Changing a minibinder against YjbR, candidate by candidate

The target was the YjbR protein from Glycomyces.

Target sequence: MGEVAAIADRIRNLIRSHPSFSEETPVEGAWVAATSAWSVNEHMAVMAREDGGLMVLVAKVDHAGFGAESGAHPIPMSARGFGGWIHVDAHGLASDGALAKWVQRGIDFAQTLPRIDDF

Starting binder sequence: SKMRRKIRKNEKARRLVVKLLKAISMHLFGKEFPPEVRELLKELVEELGVESAEEAEEVFEALVDAQNMTDDIYRMLRKEIDKLRRELFGE

This is the structural model for those sequences.
């Protein structure tokens, strides 16, 4: 069983007071190996990985800077779009403060994105 | 574009786009899309009543604009749209 489910439970505890979060069932065969994923305003914002790490979507202007933080790895993104994914290793999420920081970054960015009916 | 307006005005099309984009997000580093992504794309095209290669291209551009894609995902989506366009219109 391992510790993978623990990160998702920690995230659920953090967001239980945020009614705009929507928990998503991972798509079968997803290479990200996510155990759980969450969307805000119809945009995927945070994905909990089986290895205890996290995928977080952030603004394009923050992608390089947040991605350079210890335990974080920016995902190479195309020039198109308005944001970018960051992979945060499990050890970078050990404290509840670190986890809350990364989750809040994903919430904050997703809340700025237009809903699908505004595209 | 005409396809963006159709998506905006059609609740079922909007739900399909949301499902499709979420599924794509879970394949950030994949080399091929799972059957579910192809099926959702076909269902979206059918729901929108795409009648030309130009309209298929508008659907592609709407998805690209709505999604934060890696270069690999962009190329995989381009391939699927081109394949669907050829199957439907020979173009």
């Amino acid at each position: 069983m391992g510790e993978v489910a623990a990160i998702a439970d920690r995230i659920r505890n953090l967001i239980r007071s945020h009614p705009s979060f929507s928990e998503e069932t991972p798509v079968e065969g997803a290479w990200v190996a996510a155990t759980s994923a969450w969307s805000v305003n119809e945009h995927m914002a945070v994905m909990a990985r089986e290895d205890g790490g996290l995928m977080v979507l952030v603004a394009k202007v923050d992608h390089a800077g947040f991605g350079a933080e210890s335990g974080a790895h920016p995902i190479p993104m195309s020039a198109r779009g308005f944001g970018g994914w960051i992979h945060v290793d499990a050890h970078g999420l050990a404290s509840d403060g670190a986890l809350a920081k990364w989750v809040q970054r994903g919430i904050d960015f997703a809340q700025t994105l237009p809903r699908i009916d505004d595209f | 574009s005409k396809m963006r307006r159709k998506i905006r005005k059609n609740e079922k099309a909007r739900r399909l786009v949301v499902k499709l984009l979420k599924a794509i997000s879970m394949h950030l580093f994949g080399k091929e899309f799972p059957p579910e992504v192809r099926e959702l794309l076909k269902e979206l095209v059918e729901e929108l009543g795409v009648e030309s290669a130009e309209e298929a291209e508008e659907v592609f551009e709407a998805l690209v604009d709505a999604q934060n894609m890696t270069d690999d995902i962009y190329r995989m989506l381009r391939k699927e749209i081109d394949k669907l366009r050829r199957e439907l219109f020979g173009e």

However plausible they may seem, all structures and binding effects described here were computed, not measured.

Lys22→Gly, Leu28→Ile and Phe29→Met, placed together in the starting binder, shifted predicted binding unfavorably. Lys22 had formed a salt bridge with target Glu24, while Leu28 had rested against target Met47 and Trp85, and Phe29 against Ile75. Glycine removes the charge and tends to weaken a helix, but the candidate could not be placed reliably and no single change could be blamed.

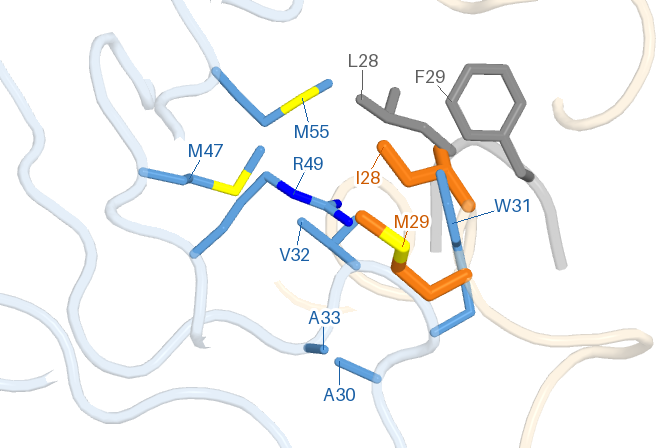
Leu28→Ile and Phe29→Met, laid onto the earlier pose near target Trp31, Met47 and Met55, with old side chains gray, new ones orange and target residues blue. The close-ups each come from a single predicted structure, whose polar contacts are dashed; the discussion ignores those that don't recur across predictions.

For Leu28→Thr alone, modelled binding roughly held, and the starting design remained the incumbent. The smaller, more polar threonine lost target Trp85 and only grazed Met47, while binder Pro34 reached target Ala30. Leucine's hydrophobic contacts were apparently dispensable here.

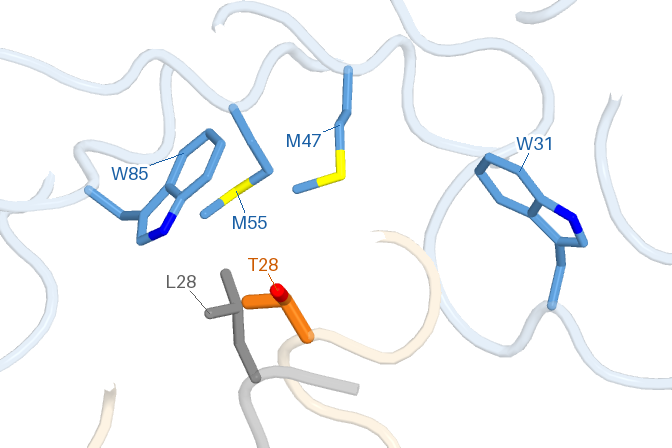
Leu28→Thr with target Trp31, Met47, Met55 and Trp85.

On the next prediction, Arg14→Tyr with Asp65→Glu would make binding little different. Tyrosine lay against target Ile116 and Asp117, as arginine had, and glutamate preserved the salt bridge to target Arg80. Each replacement seemed able to do its predecessor's job.

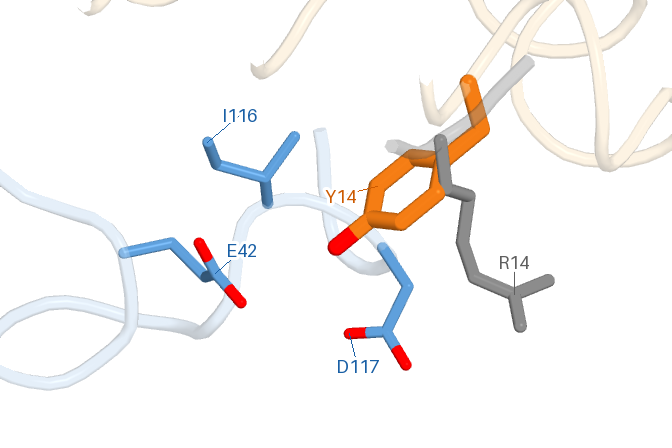
Arg14→Tyr with target Glu42, Ile116 and Asp117.

Arg8→Met, Lys22→Tyr and Gln67→Arg moved predicted binding in the unfavorable direction. Methionine cannot make Arg8's side-chain hydrogen bond to the backbone of target Phe119, and tyrosine cannot form Lys22's salt bridge. Gln67 had only brushed target Gly81. The lost polar interactions may have mattered, though the new pose was too uncertain to tell.

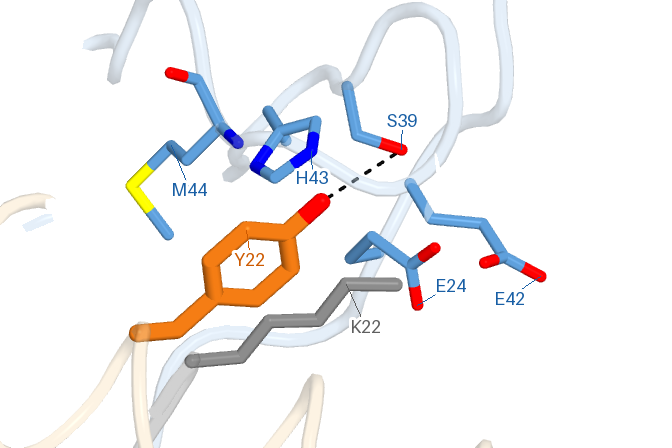
Lys22→Tyr with target Glu24, Glu42 and Met44.

With Thr70→Asp, computed binding held about steady. Threonine had skimmed the target loop from Ile75 to Ser78, and aspartate skimmed only Ser78. The salt bridges from binder Glu61 and Asp65 to target Arg80 also disappeared, suggesting that they contributed little.

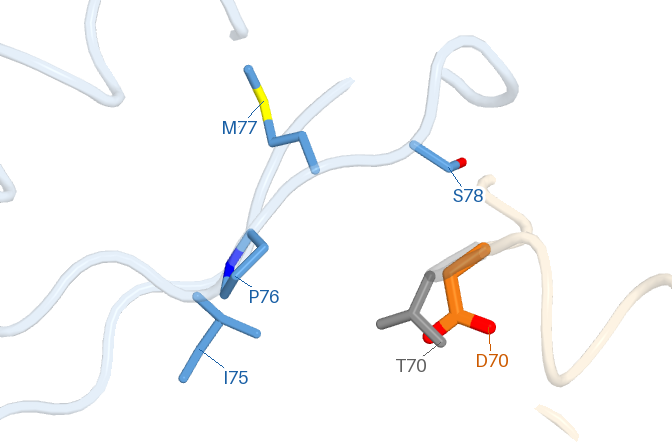
Thr70→Asp with target Ile75, Pro76, Met77 and Ser78.

Phe29→Gly was predicted to make binding much the same. Removing the ring from this binder loop ended its contact with target Ile75, while binder Pro34 met target Ala30. Even a large hydrophobic residue at an interface may add little.

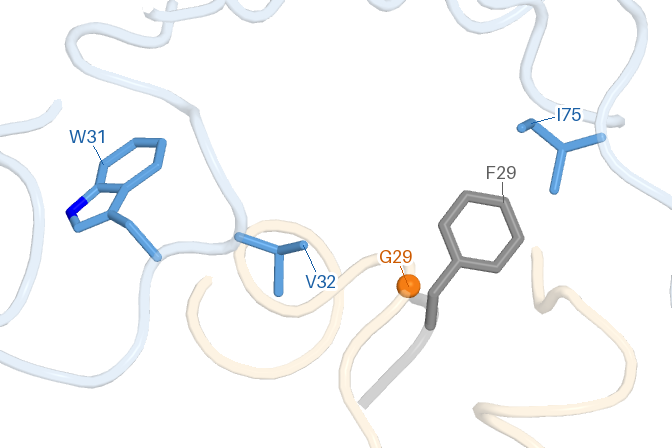
Phe29→Gly with target Trp31, Val32 and Ile75.

Met26→Asn, Phe29→Tyr and Thr70→Phe, introduced into the incumbent, shifted modelled binding unfavorably. Met26, on the binder's second helix, had lain against target Glu24, Pro26 and Met44. Polar asparagine might suit that largely hydrophobic spot poorly, but with combined changes and no dependable pose, this remained an inference.

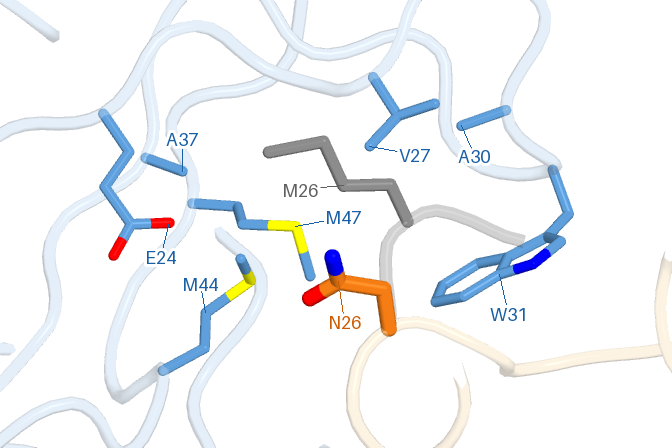
Met26→Asn with target Glu24, Val27, Met44 and Met47.

For Leu28→Trp, Gly30→Asp and Met69→Gly, predicted binding essentially held. Tryptophan kept target Met47 and traded Trp85 for Met55 and Ile75, while aspartate added contact with target Trp31. Gly69 retained the backbone-to-backbone hydrogen bond with target Ser78, which needs no side chain. The contacts were rearranged without evident profit.

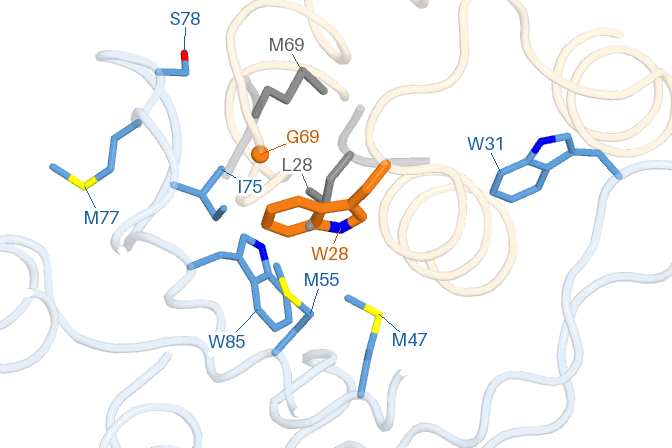
Leu28→Trp and Met69→Gly with target Met47, Met55, Ile75 and Ser78.

By prediction, Val64→Arg, Asn68→Lys and Thr70→Leu would make binding weaker. Val64 had touched target Arg80, and Asn68 had sat against target Leu57 while hydrogen bonding to the backbone of Phe82 and Gly83. Long, positive side chains might crowd this region or repel Arg80, although no trustworthy pose emerged to show it.

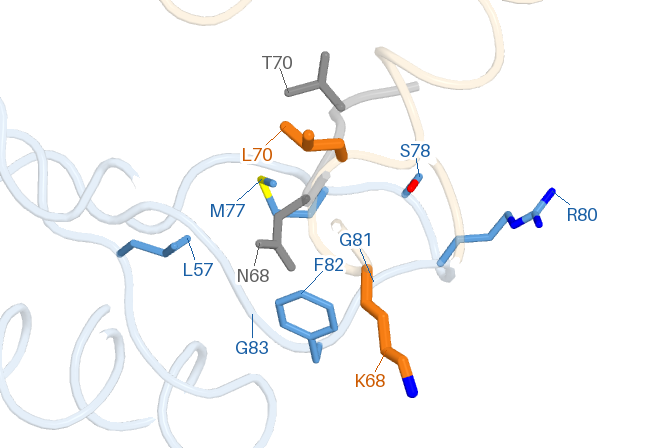
Asn68→Lys and Thr70→Leu, laid onto the earlier pose near target Leu57, Ser78, Arg80 and Phe82.

Ala23→Arg left computed binding about where it was. The longer side chain turned a glancing contact with target Val27 into a fuller one, but valine offers no partner for its charge. The starting design was still the incumbent.

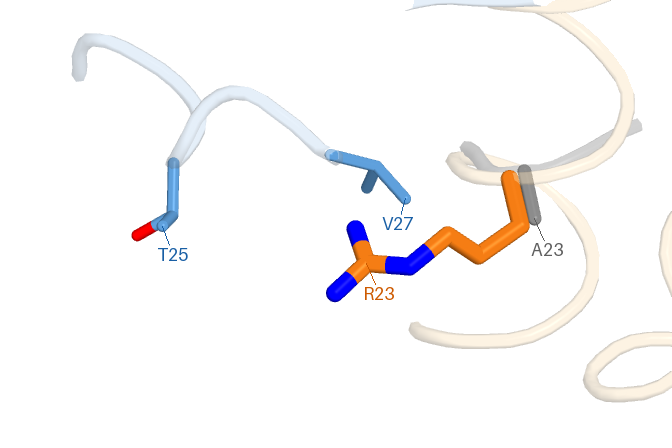
Ala23→Arg with target Thr25 and Val27.

With Val64→Thr, predicted binding improved, and this candidate became the incumbent. Threonine, on the binder's fourth helix, resembles valine in shape but carries a hydroxyl. It touched target Arg80 more lightly, and binder Glu61 lost its salt bridge to that residue. The contacts did not explain the gain.

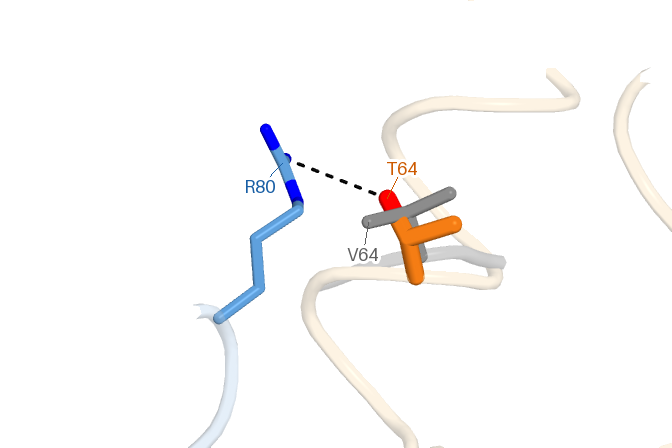
Val64→Thr with target Arg80.

Met26→Phe, Asn68→Ser and Met69→Gln were predicted to make binding much stronger, and all were carried forward. In the incumbent, Met26 had touched only target Met44. Phe26 spread across target Thr25, Pro26, Val27, Ala30, Ala34, Ala37, Met44 and Met47, and its backbone hydrogen bonded to that of target Trp31 and Val32. Ser68 gave up target Leu57 but kept the bonds to Phe82 and Gly83, and Gln69 kept those to Ser78. Binder Arg14 gained a salt bridge to target Glu42. A broad ring filling a hydrophobic hollow was an appealing explanation, but this candidate alone could not separate the changes.

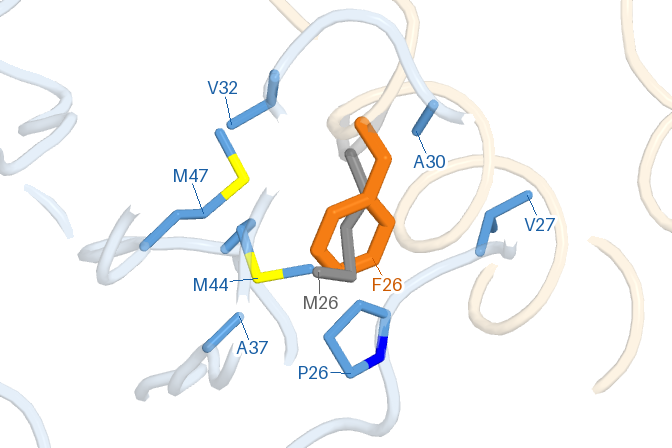
Met26→Phe with target Pro26, Val27, Ala37, Met44 and Met47.

Ser68→Ala and Gln69→Met, the latter restoring the original residue, shifted modelled binding favorably and gave a new incumbent. Alanine surrendered serine's hydrogen bonds but reached target Leu57, while the backbone of binder Gln67 now bonded to that of target Phe82. Met69 kept the backbone pairing with target Ser78 and leaned against Arg80. Together, the nonpolar side chains may have seated the loop better.

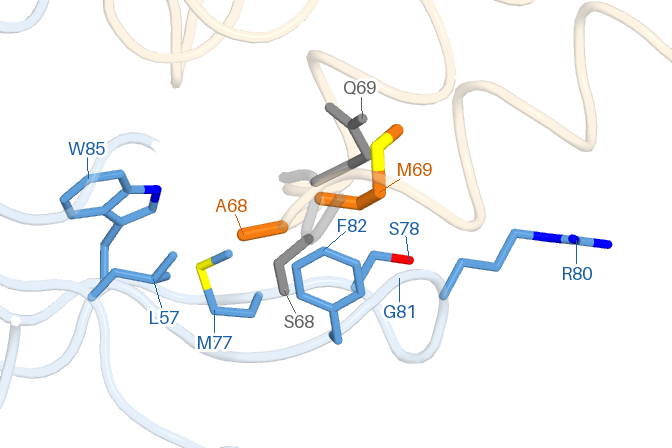
Ser68→Ala and Gln69→Met with target Leu57, Ser78, Arg80 and Phe82.

For Phe26→Met alone, predicted binding worsened greatly. Methionine still reached target Pro26, Met44 and Met47, but lost Val27, Ala34, Ala37 and the backbone bonds to Trp31 and Val32. The salt bridge from binder Arg14 and the contact between binder Ala68 and target Leu57 vanished too. This isolated the value of Phe26, whose rigid ring probably steadied the wider interface.

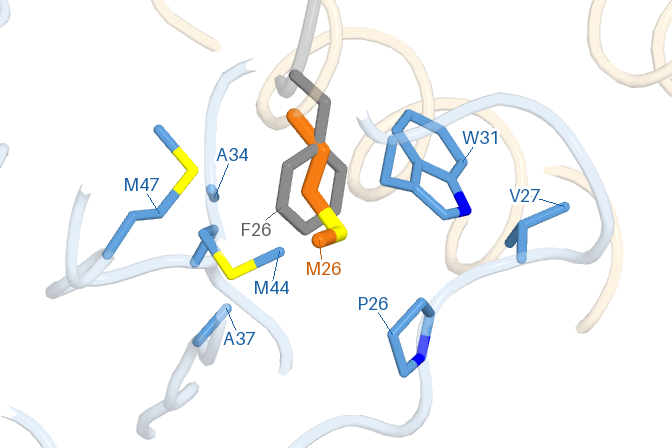
Phe26→Met with target Pro26, Val27, Trp31, Ala34, Ala37, Met44 and Met47.

According to the prediction, Phe26→Met, His27→Ser and Met69→Phe would make binding far weaker. Met26 touched target Pro26, Val27 and Met44 without the backbone bonds. Ser27 exchanged histidine's contact with target Ala30 for a faint one with Val32, and Phe69 kept the bond to target Ser78 but left Arg80. Losing Phe26 could by itself account for the decline.

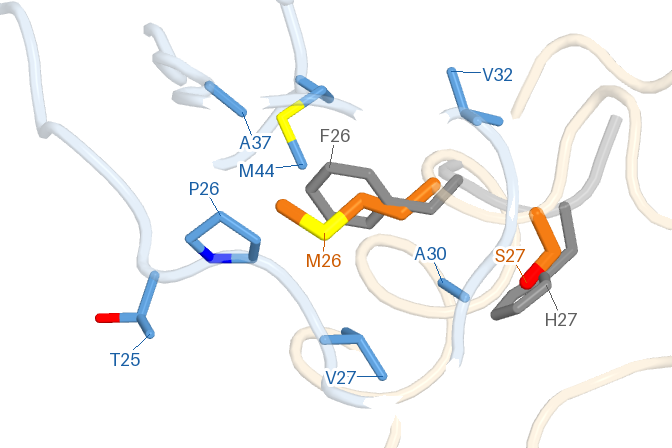
Phe26→Met and His27→Ser with target Pro26, Val27, Ala30, Val32 and Met44.

Phe26→Val and Phe29→Ile shifted computed binding sharply for the worse. Short, branched valine met target Trp31, Thr35 and Met47 but missed most of the ring's partners. Ile29 kept target Ile75 and lost Trp31. Hydrophobicity alone seemed insufficient at binder position 26.

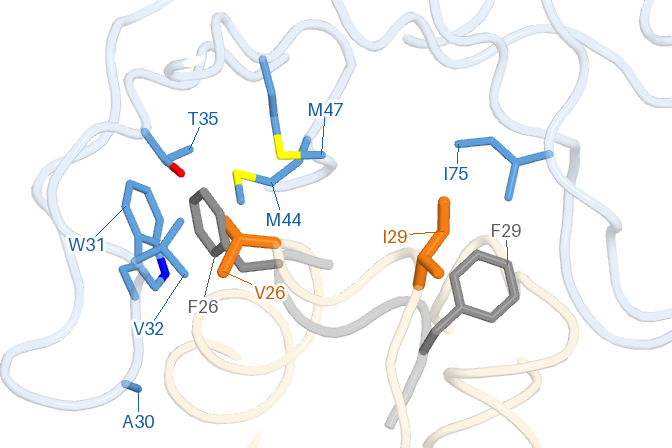
Phe26→Val and Phe29→Ile with target Trp31, Thr35, Met47 and Ile75.

With Ile7→Arg, Phe26→Met and Leu28→Gly, predicted binding worsened markedly. Arg7 lost isoleucine's contact with target Phe119, and Gly28 lost leucine's with target Trp31, Val32 and Trp85. Met26 again covered only part of the hollow. Since that change was so costly alone, the others could not be judged.

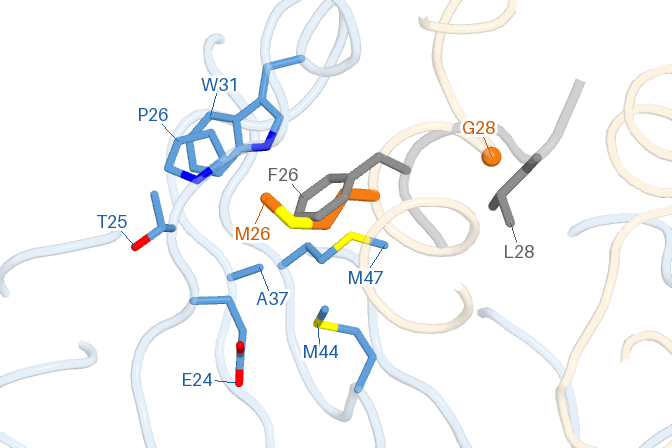
Phe26→Met and Leu28→Gly with target Pro26, Trp31, Ala37, Met44 and Met47.

The best design was therefore the incumbent carrying Met26→Phe, Val64→Thr and Asn68→Ala. It had a confidently modelled interface and was predicted to bind far better than the start.

Final binder sequence: SKMRRKIRKNEKARRLVVKLLKAISFHLFGKEFPPEVRELLKELVEELGVESAEEAEEVFEALTDAQAMTDDIYRMLRKEIDKLRRELFGE

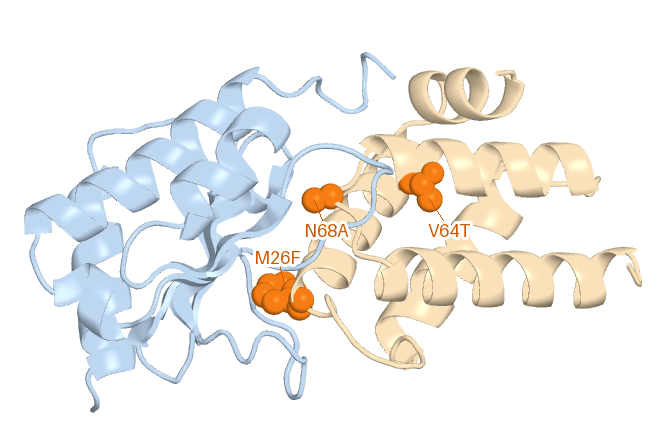
The whole final complex, with the target pale blue, the binder pale orange and side chains that differ from the start as orange spheres.

Above all, the predictions favored phenylalanine at binder position 26, filling the hollow lined by target Pro26, Val27, Ala34, Ala37, Met44 and Met47 while its backbone paired with Trp31 and Val32. They also favored threonine over valine at binder position 64, and a small Ala68 against target Leu57 together with Met69, in a loop whose backbone bonded to target Ser78 and Phe82.

The modelled interface further drew on binder Lys22 and Arg14 as positive partners for target Glu24, Glu42 and Asp117, binder Val17 and Val18 against target Ile116, and binder Arg4, Ile7 and Arg8 around target Phe119, though none was tested alone. Binder positions 23, 28, 29 and 70 tolerated substitution in the starting design. The predictions argued most clearly against a slimmer or shorter side chain at binder position 26. Less certainly, since these changes came only in combinations, they discouraged removing the charge of Lys22 or placing long, positive residues at binder positions 64 and 68.